A histidine, the residue type that gives histidine phosphotransfer (HPt) domains their name, lay on the helical surface studied here, alongside hydrophobic, acidic and small polar side chains. The target was an HPt domain-containing protein from Anaerolineae, possibly a single domain of it, and the binder was a nanobody. Every structure and every effect on binding came from computation, not measurement.

Target sequence: MIIDPSALESYREIMGDEADEFIADILETYLSDSINLLATLDEALSSGSVDKFVRAAHTLKSTSATVGAQQVSSLAANLEKRGQSENLSDLASDTVQIRKEYEQAAAQLKELFL

Starting nanobody: QVQLVESGGGLVQAGDSLRLACAASGITSDLIEMGWFRQAPGKEREYIARIFIDFGLTYYADSVKGRYTISRDNAKNTAYLQMNSLKPEDTANYYCAALAAPRPGRSPEEYDYWGQGTQVTVSS

Modelled complex:
């Protein structure tokens, strides 16, 4: 499952008529910010910046979970943990993989909710 | 557990600005949302503003929209409330609150953690 739709749909039960606008705000922010976060992961690898890498991975993990992008969230959690070990070697292929998973997740989010 | 500590309250004059801070400590990695509430004497606790932490989305009560700005420094685990054009009606004890569960938080019952409050008094 690329997107777990229950993650965002749960807000409809709580928010009623206001849910559509809130879900749209979350999705617009997720889709735009994730592009910047993925770029930050690549830049942090190039510069050796552990702090930037870990922060970007953490945010991507949390926001992906919120929108139901479980595979992206799981990959981001792994990157966060490995970045905390302060060894960024051998992570370049993983950032390529998470970008690919994000592209699939983004396409399905747009189809399901936009 | 999470602990919230507010600071920055005090006595100011109408028209002044004041910046409140709420520092979160403990196991803060699961926090989803931080917010500010206030309680004037004899009144119920009133929602003011909230920030959805990792998205940076902000929401405000109508009574403060345009005058207050909530922000967060994620590296410091600190939320801020910038209060401009203060009025005597803004006099209250101001509380920071935080959510660790994925749900919208607009009422006090929705929040998991609370600070002790900081008094803001606005004189005419």
């Amino acid at each position: 499952m690329i997107i777990d739709p229950s993650a965002l749909e749960s807000y409809r039960e709580i928010m009623g008529d206001e849910a559509d606008e809130f879900i749209a705000d979350i999705l617009e922010t997720y889709l735009s910010d994730s592009i910047n976060l993925l770029a930050t992961l690549d830049e942090a690898l190039s510069s050796g910046s552990v702090d930037k890498f870990v922060r970007a991975a953490h945010t991507l993990k949390s926001t992906s979970a919120t929108v139901g992008a479980q595979q992206v969230s799981s990959l981001a959690a792994n990157l966060e943990k490995r970045g905390q070990s302060e060894n960024l070697s051998d992570l370049a292929s993983d950032t390529v993989q998470i970008r690919k998973e994000y592209e699939q997740a983004a396409a399905q989010l747009k189809e399901l909710f936009l | 557990q999470v602990q919230l500590v507010e600071s920055g309250g005090g006595l100011v004059q109408a028209g002044d600005s004041l910046r409140l801070a709420c520092a979160a400590s403990g196991i803060t990695s699961d926090l989803i949302e931080m917010g500010w509430f206030r309680q004037a004497p004899g009144k119920e606790r009133e929602y003011i503003a909230r920030i959805f932490i990792d998205f940076g989305l902000t929401y405000y009560a109508d009574s403060v929209k345009g005058r207050y700005t909530i922000s967060r420094d994620n590296a410091k685990n600190t939320a801020y409330l910038q209060m401009n054009s203060l009025k005597p009606e803004d006099t209250a004890n101001y509380y920071c609150a935080a959510l660790a569960a994925p749900r919208p938080g607009r009422s006090p019952e929705e929040y998991d953690y609370w600070g002790q409050g900081t008094q803001v008094t606005v004189s005419s």

Residues were numbered sequentially along each chain, not by an antibody scheme. In the starting model, the binder's CDR2 laid F52 on target F22 and I26, F55 among I26, T29, Y30, T63 and T66, and L57 on D25 and I26. Its D54 hydrogen-bonded to target S62, and its Y59 to D25. From CDR3, P104 rested on target Y11, I14 and M15, while R106 formed a salt bridge with E18. All mutations were in the binder, and each design was compared with the parent sequence, the best one so far.

A100R, in CDR3, was predicted to be harmless but no improvement, so the parent sequence stayed. Neither alanine nor arginine held a steady contact, leaving the new charge without a partner. Nearby, binder P102 replaced P104 against target Y11.

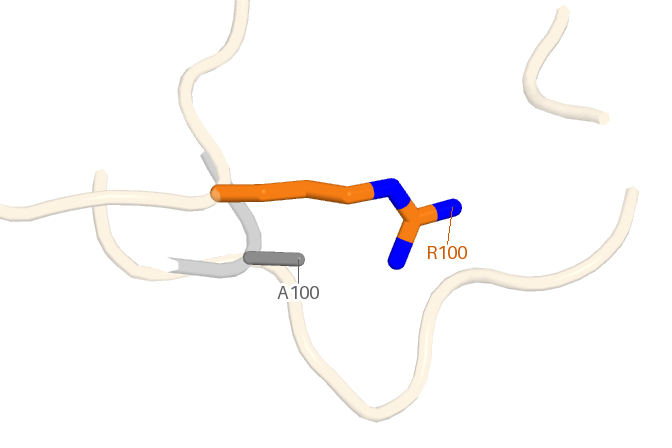
A100R, with no target residue near enough to draw; close-ups show old side chains in gray, new ones in orange and target residues in blue. These views use one predicted model apiece and draw its polar contacts as dashes; the text goes by what most predictions agree on, which may be fewer bonds.

D54N with P104V gave lower predicted affinity and was dropped. The pair removed the charge beside target S62 and the rigid proline on Y11, I14 and M15. No reliable binding pose emerged, and neither mutation could be blamed alone.

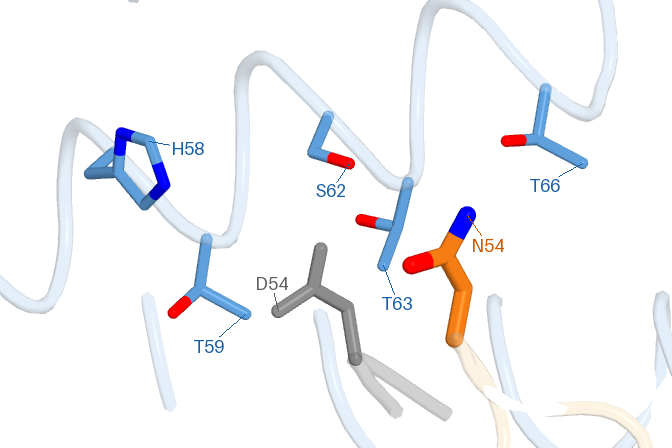
D54N beside target H58, T59, S62, T63 and T66.

D54N with P104L was a poorer predicted binder, also discarded. Leucine offered more hydrophobic surface for the target's I14 and M15, but the pose was again uncertain. The shared D54N or the loss of proline could have explained both results.

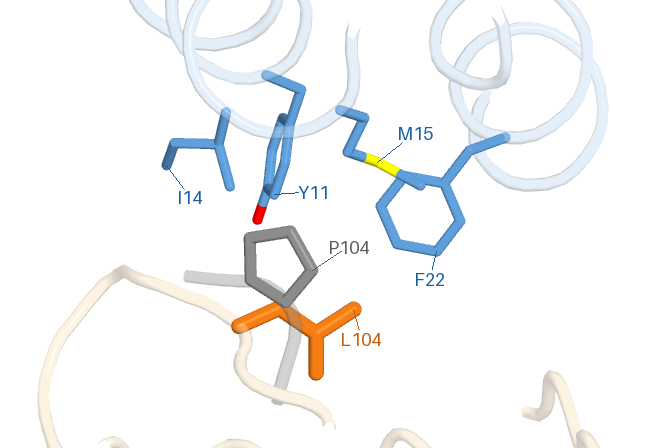
P104L, overlaid on the parent's pose, near target Y11, I14, M15 and F22.

L57G was predicted to be very harmful and was not kept. Leucine had covered target D25 and I26, and without it the model found no convincing placement. Glycine probably both stripped away that packing and loosened CDR2.

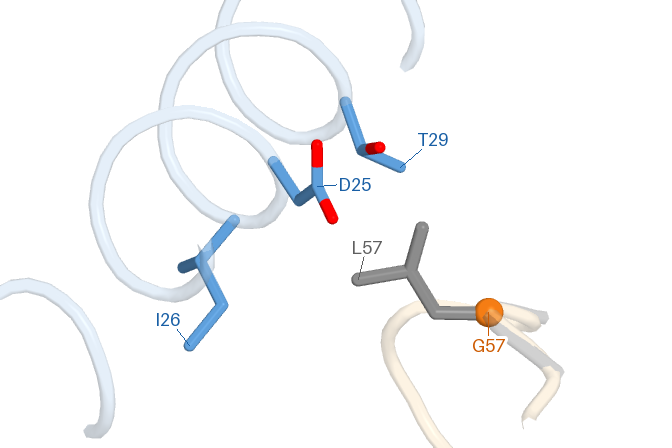
L57G, overlaid on the parent's pose, near target D25, I26 and T29.

F52W with F55W lowered predicted affinity and was rejected. The phenylalanines had covered the hydrophobic stretch from target F22 and I26 across to T66. With tryptophans the pose was unreliable, perhaps because one or both larger rings did not fit.

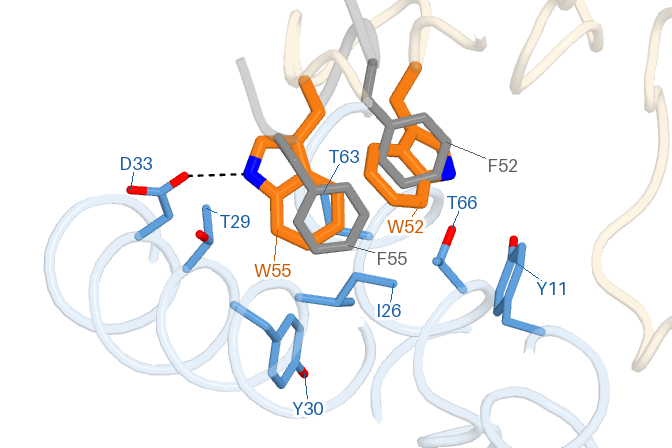
F52W and F55W with target Y11, I26, T29, Y30, D33, T63 and T66.

F55S made a far poorer predicted binder and went no further. Serine was too short and polar to replace a ring nestled among target I26, T29, Y30, T63 and T66, a likely reason why no dependable pose remained.

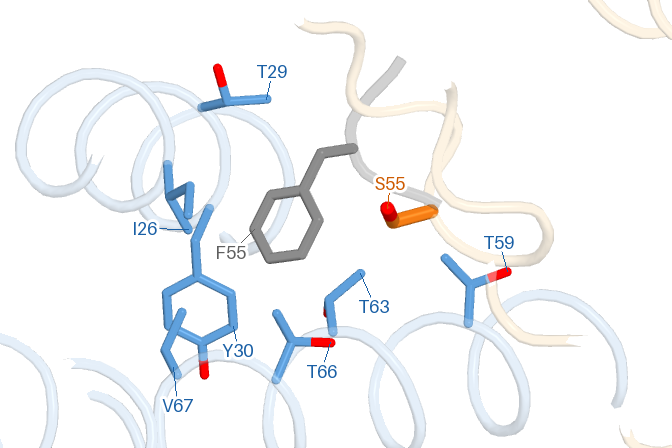
F55S among target I26, T29, Y30, T63 and T66.

P102I was predicted to be helpful and became the parent sequence. Proline had only grazed target Y11, and isoleucine made no lasting contact, while the binder shifted and its P104 left Y11. These contacts did not explain the gain, though removing a proline may have let CDR3 settle differently.

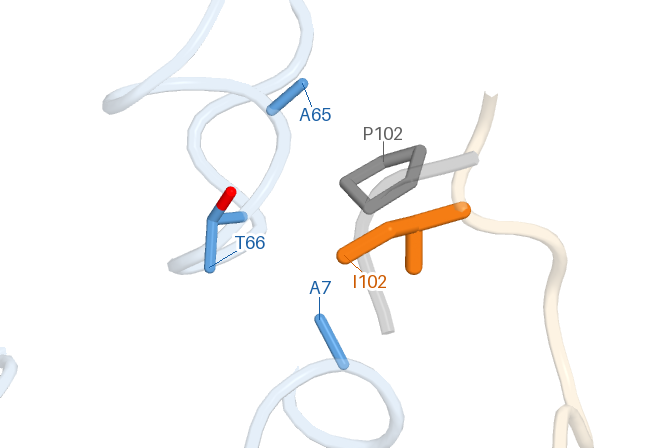
P102I near target A7, A65 and T66, with the old binder overlaid on the new pose.

With L57I, predicted affinity was lower, and the parent sequence stood. Isoleucine, which branches closer to the backbone, kept the contact with target I26 but lost D25. Binder P108 picked up target E13, apparently without making up the difference.

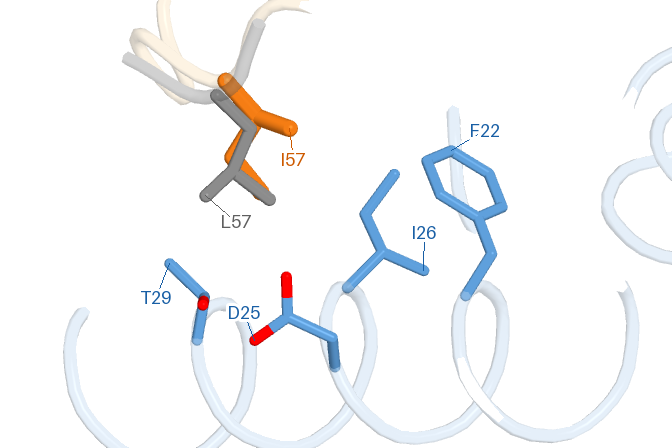
L57I beside target F22, D25, I26 and T29.

F52H with F55Y was predicted to be strongly harmful and was set aside. F52 had by now been lying on target Y11, F22 and I26, with F55 in its original niche. Both mutations added polarity to a largely hydrophobic contact, which may have been why the pose became uncertain.

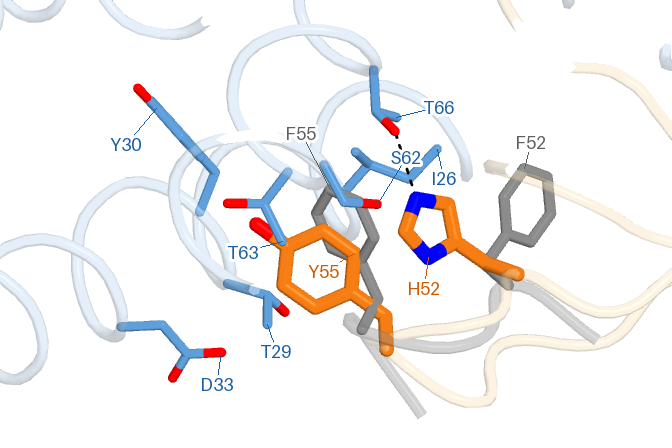
F52H and F55Y with target I26, T29, Y30, S62, T63 and T66.

L57I with A101E was a better predicted binder, and both mutations entered the parent sequence. I57 now touched target D25 and I26, as leucine had. Binder I102 gained target A65 and binder E109 gained I14, while Y59 lost its hydrogen bond to D25. Since L57I alone had scored lower on the same parent, A101E appeared to make the difference. Like the alanine, E101 had no steady contact, so its effect was presumably indirect.

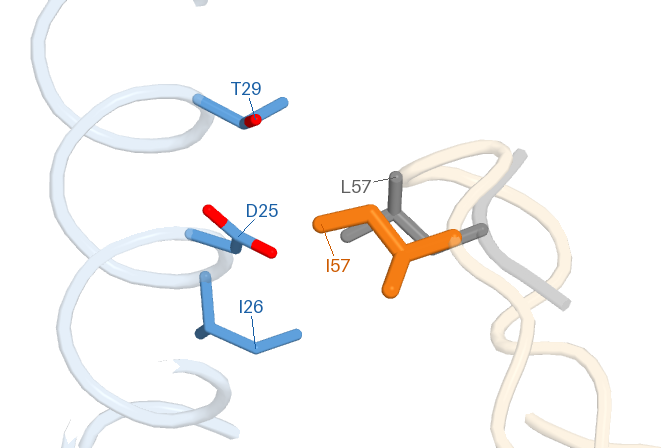
L57I beside target D25, I26 and T29.

P104I sharply lowered predicted affinity and was abandoned. The proline no longer had a regular target contact, yet replacing it left no trustworthy pose. As valine and leucine here had also appeared in poorer designs, this loop position may have disliked branched hydrophobic side chains.

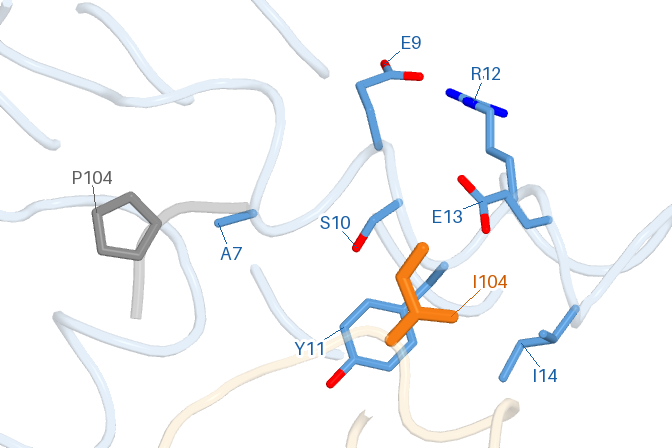
P104I, overlaid on the parent's pose, near target S10, Y11, E13 and I14.

I102L was predicted to be very harmful, so isoleucine stayed. It had sat on target A65 and T66, whereas leucine lay on Y11 and T66 in a shifted pose. Binder Y59 regained its bond to D25, but F52 left target I26, P108 left S10, and R106 lost a hydrogen bond to Y11. Side-chain shape evidently mattered beyond hydrophobicity.

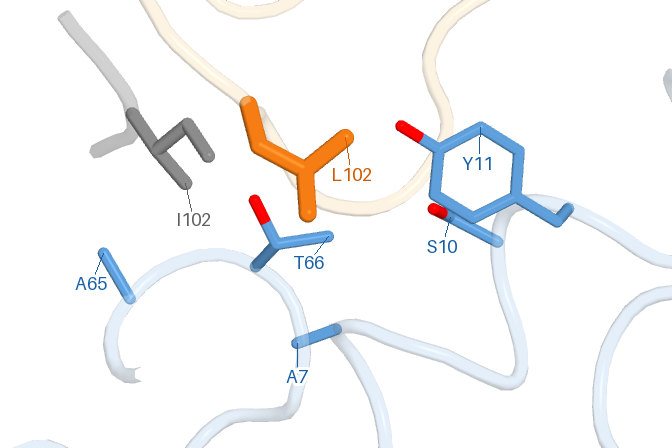
I102L near target S10, Y11, A65 and T66.

Y59D gave a much poorer predicted binder and was rejected. Tyrosine had been resting on target M15 and E18, while aspartate made no stable contact and was probably repelled by this acidic region. Binder R106 also lost its bond to target Y11, and E109 its contact with I14.

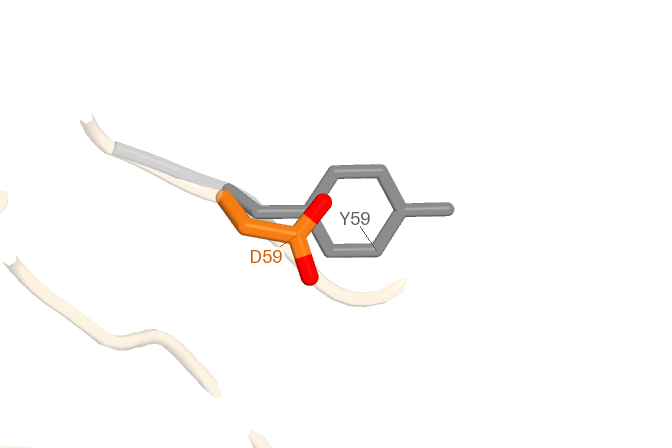
Y59D, with the old binder overlaid on the new pose and no target residue near enough to draw.

For Y59R with P108I, predicted affinity was far lower, and neither was kept. Arginine traded target M15 and E18 for F22 and a salt bridge to D25, but I108 lost the proline's hold on S10, Y11 and I14. Binder I57 gained target F22, while E33, F52 and I102 lost contacts with Y11, I26 and A65, respectively. The salt bridge seemingly could not offset those losses.

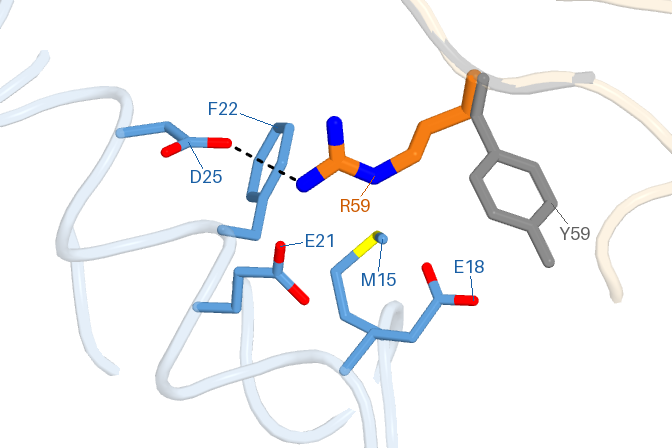
Y59R near target M15, E18, E21, F22 and D25, with the old binder overlaid on the new pose.

A100R with P104S was predicted to be helpful and became the parent sequence. R100 still had no steady partner, and S104 only brushed target I14 and M15. The binder shifted, however: its R50 formed a salt bridge with target E18, and its Y59 lay against E21 and bonded to D25. In exchange, F52 left target Y11 and I26, and E33 lost its bond to Y11. A100R had been neutral on a different parent, so neither mutation could take sole credit.

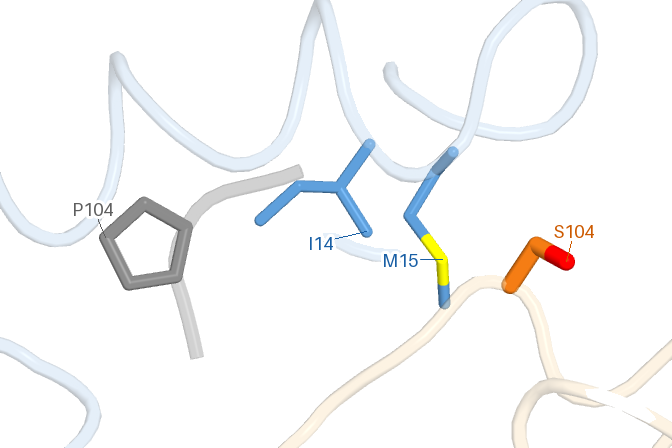
P104S near target I14 and M15, with the old binder overlaid on the new pose.

F55L was a far poorer predicted binder and was discarded. Leucine kept target T29 and T63 and touched Y30, but lost I26 and T66, suggesting that it could not span the niche as the flat ring did. Binder I57 gained target T29, but the R50 salt bridge disappeared, as did the contacts of Y59 with target E21 and I102 with F22.

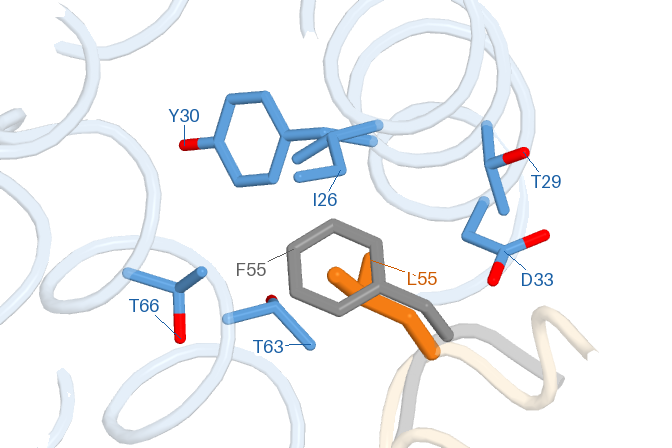
F55L among target I26, T29, Y30, T63 and T66.

Y59K was predicted to be harmful and was not adopted. Lysine formed salt bridges with target E21 and D25 but gave up the ring's packing on E21 and F22, and binder I102 moved from target F22 to I14. Surface charges must compete with water, and here they were probably worth less than the tyrosine's combined packing and hydrogen bond.

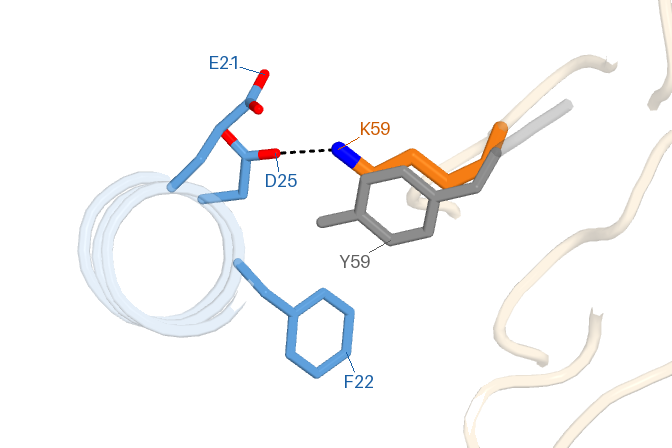
Y59K beside target E21, F22 and D25.

F55Y brought much lower predicted affinity, so phenylalanine remained. Tyrosine kept the ring's contacts, added target Y30 and hydrogen-bonded to the backbone of T63. However, binder D54 stopped packing on target S62, and Y59 on E21. Accommodating the hydroxyl may have cost more than its bond returned.

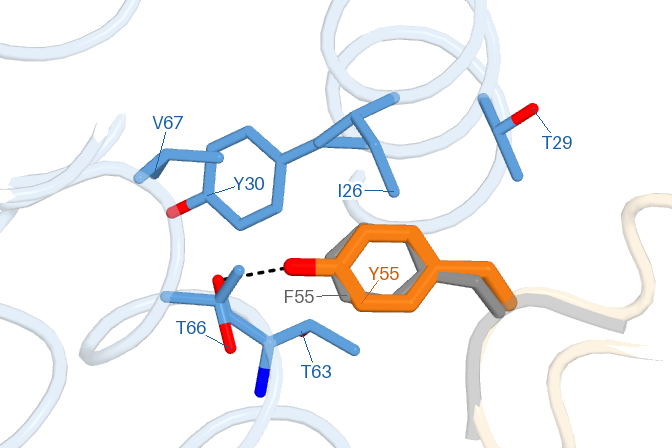
F55Y among target I26, T29, Y30, T63, T66 and V67.

D54Y was a better predicted binder and was carried forward. Aspartate had touched target T59 and S62 and hydrogen-bonded to S62. Tyrosine kept both neighbors and reached H58, packing against it and hydrogen-bonding to it instead. The longer aromatic side chain likely helped by covering more of this helix.

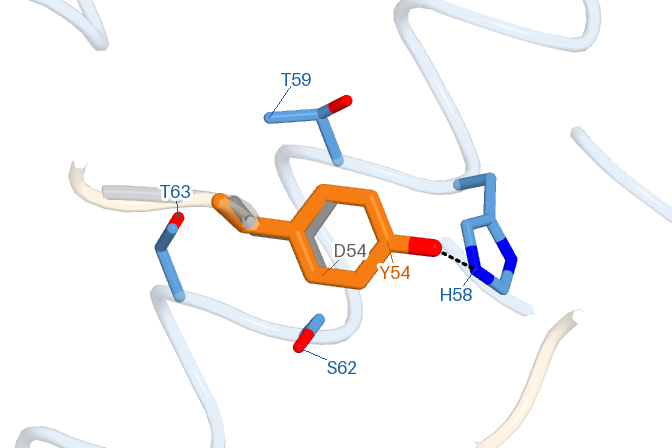
D54Y beside target H58, T59, S62 and T63.

That design was the best overall, carrying D54Y, L57I, A100R, A101E, P102I and P104S. Its predicted affinity was far higher than that of the starting nanobody, and its interface was modelled with confidence.

Final nanobody: QVQLVESGGGLVQAGDSLRLACAASGITSDLIEMGWFRQAPGKEREYIARIFIYFGITYYADSVKGRYTISRDNAKNTAYLQMNSLKPEDTANYYCAALREIRSGRSPEEYDYWGQGTQVTVSS

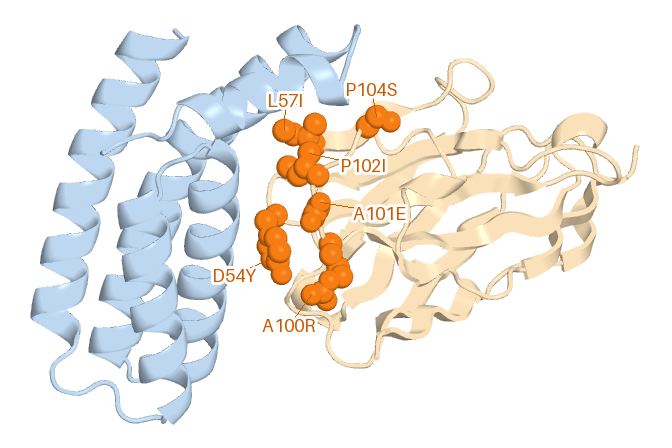
The final complex, with the target in pale blue, the binder in pale orange and side chains differing from the start as orange spheres.

On this target, the predictions favored an aromatic CDR2. Binder position 55 needed phenylalanine against target I26, T29, T63 and T66, as smaller, aliphatic and hydroxyl-bearing replacements all did much worse. F52 covered target M15 and F22, though it was never varied alone, and position 57 needed a hydrophobic side chain over D25 and I26. Tyrosine suited position 54, reaching target H58, and position 59, combining packing on E21 and F22 with a bond to D25.

Beyond those positions, the predictions favored isoleucine over leucine or proline at binder 102, where it finally met target Y11, F22 and T66. Binder R50 and R106 paired with target E18, and the backbone of CDR1's S29 bonded to H58. E101 and the R100 and S104 pair were worth retaining despite little direct contact. The choices to avoid were glycine at 57, branched hydrophobic residues at 104, and a charge of either sign at 59, even one that made salt bridges.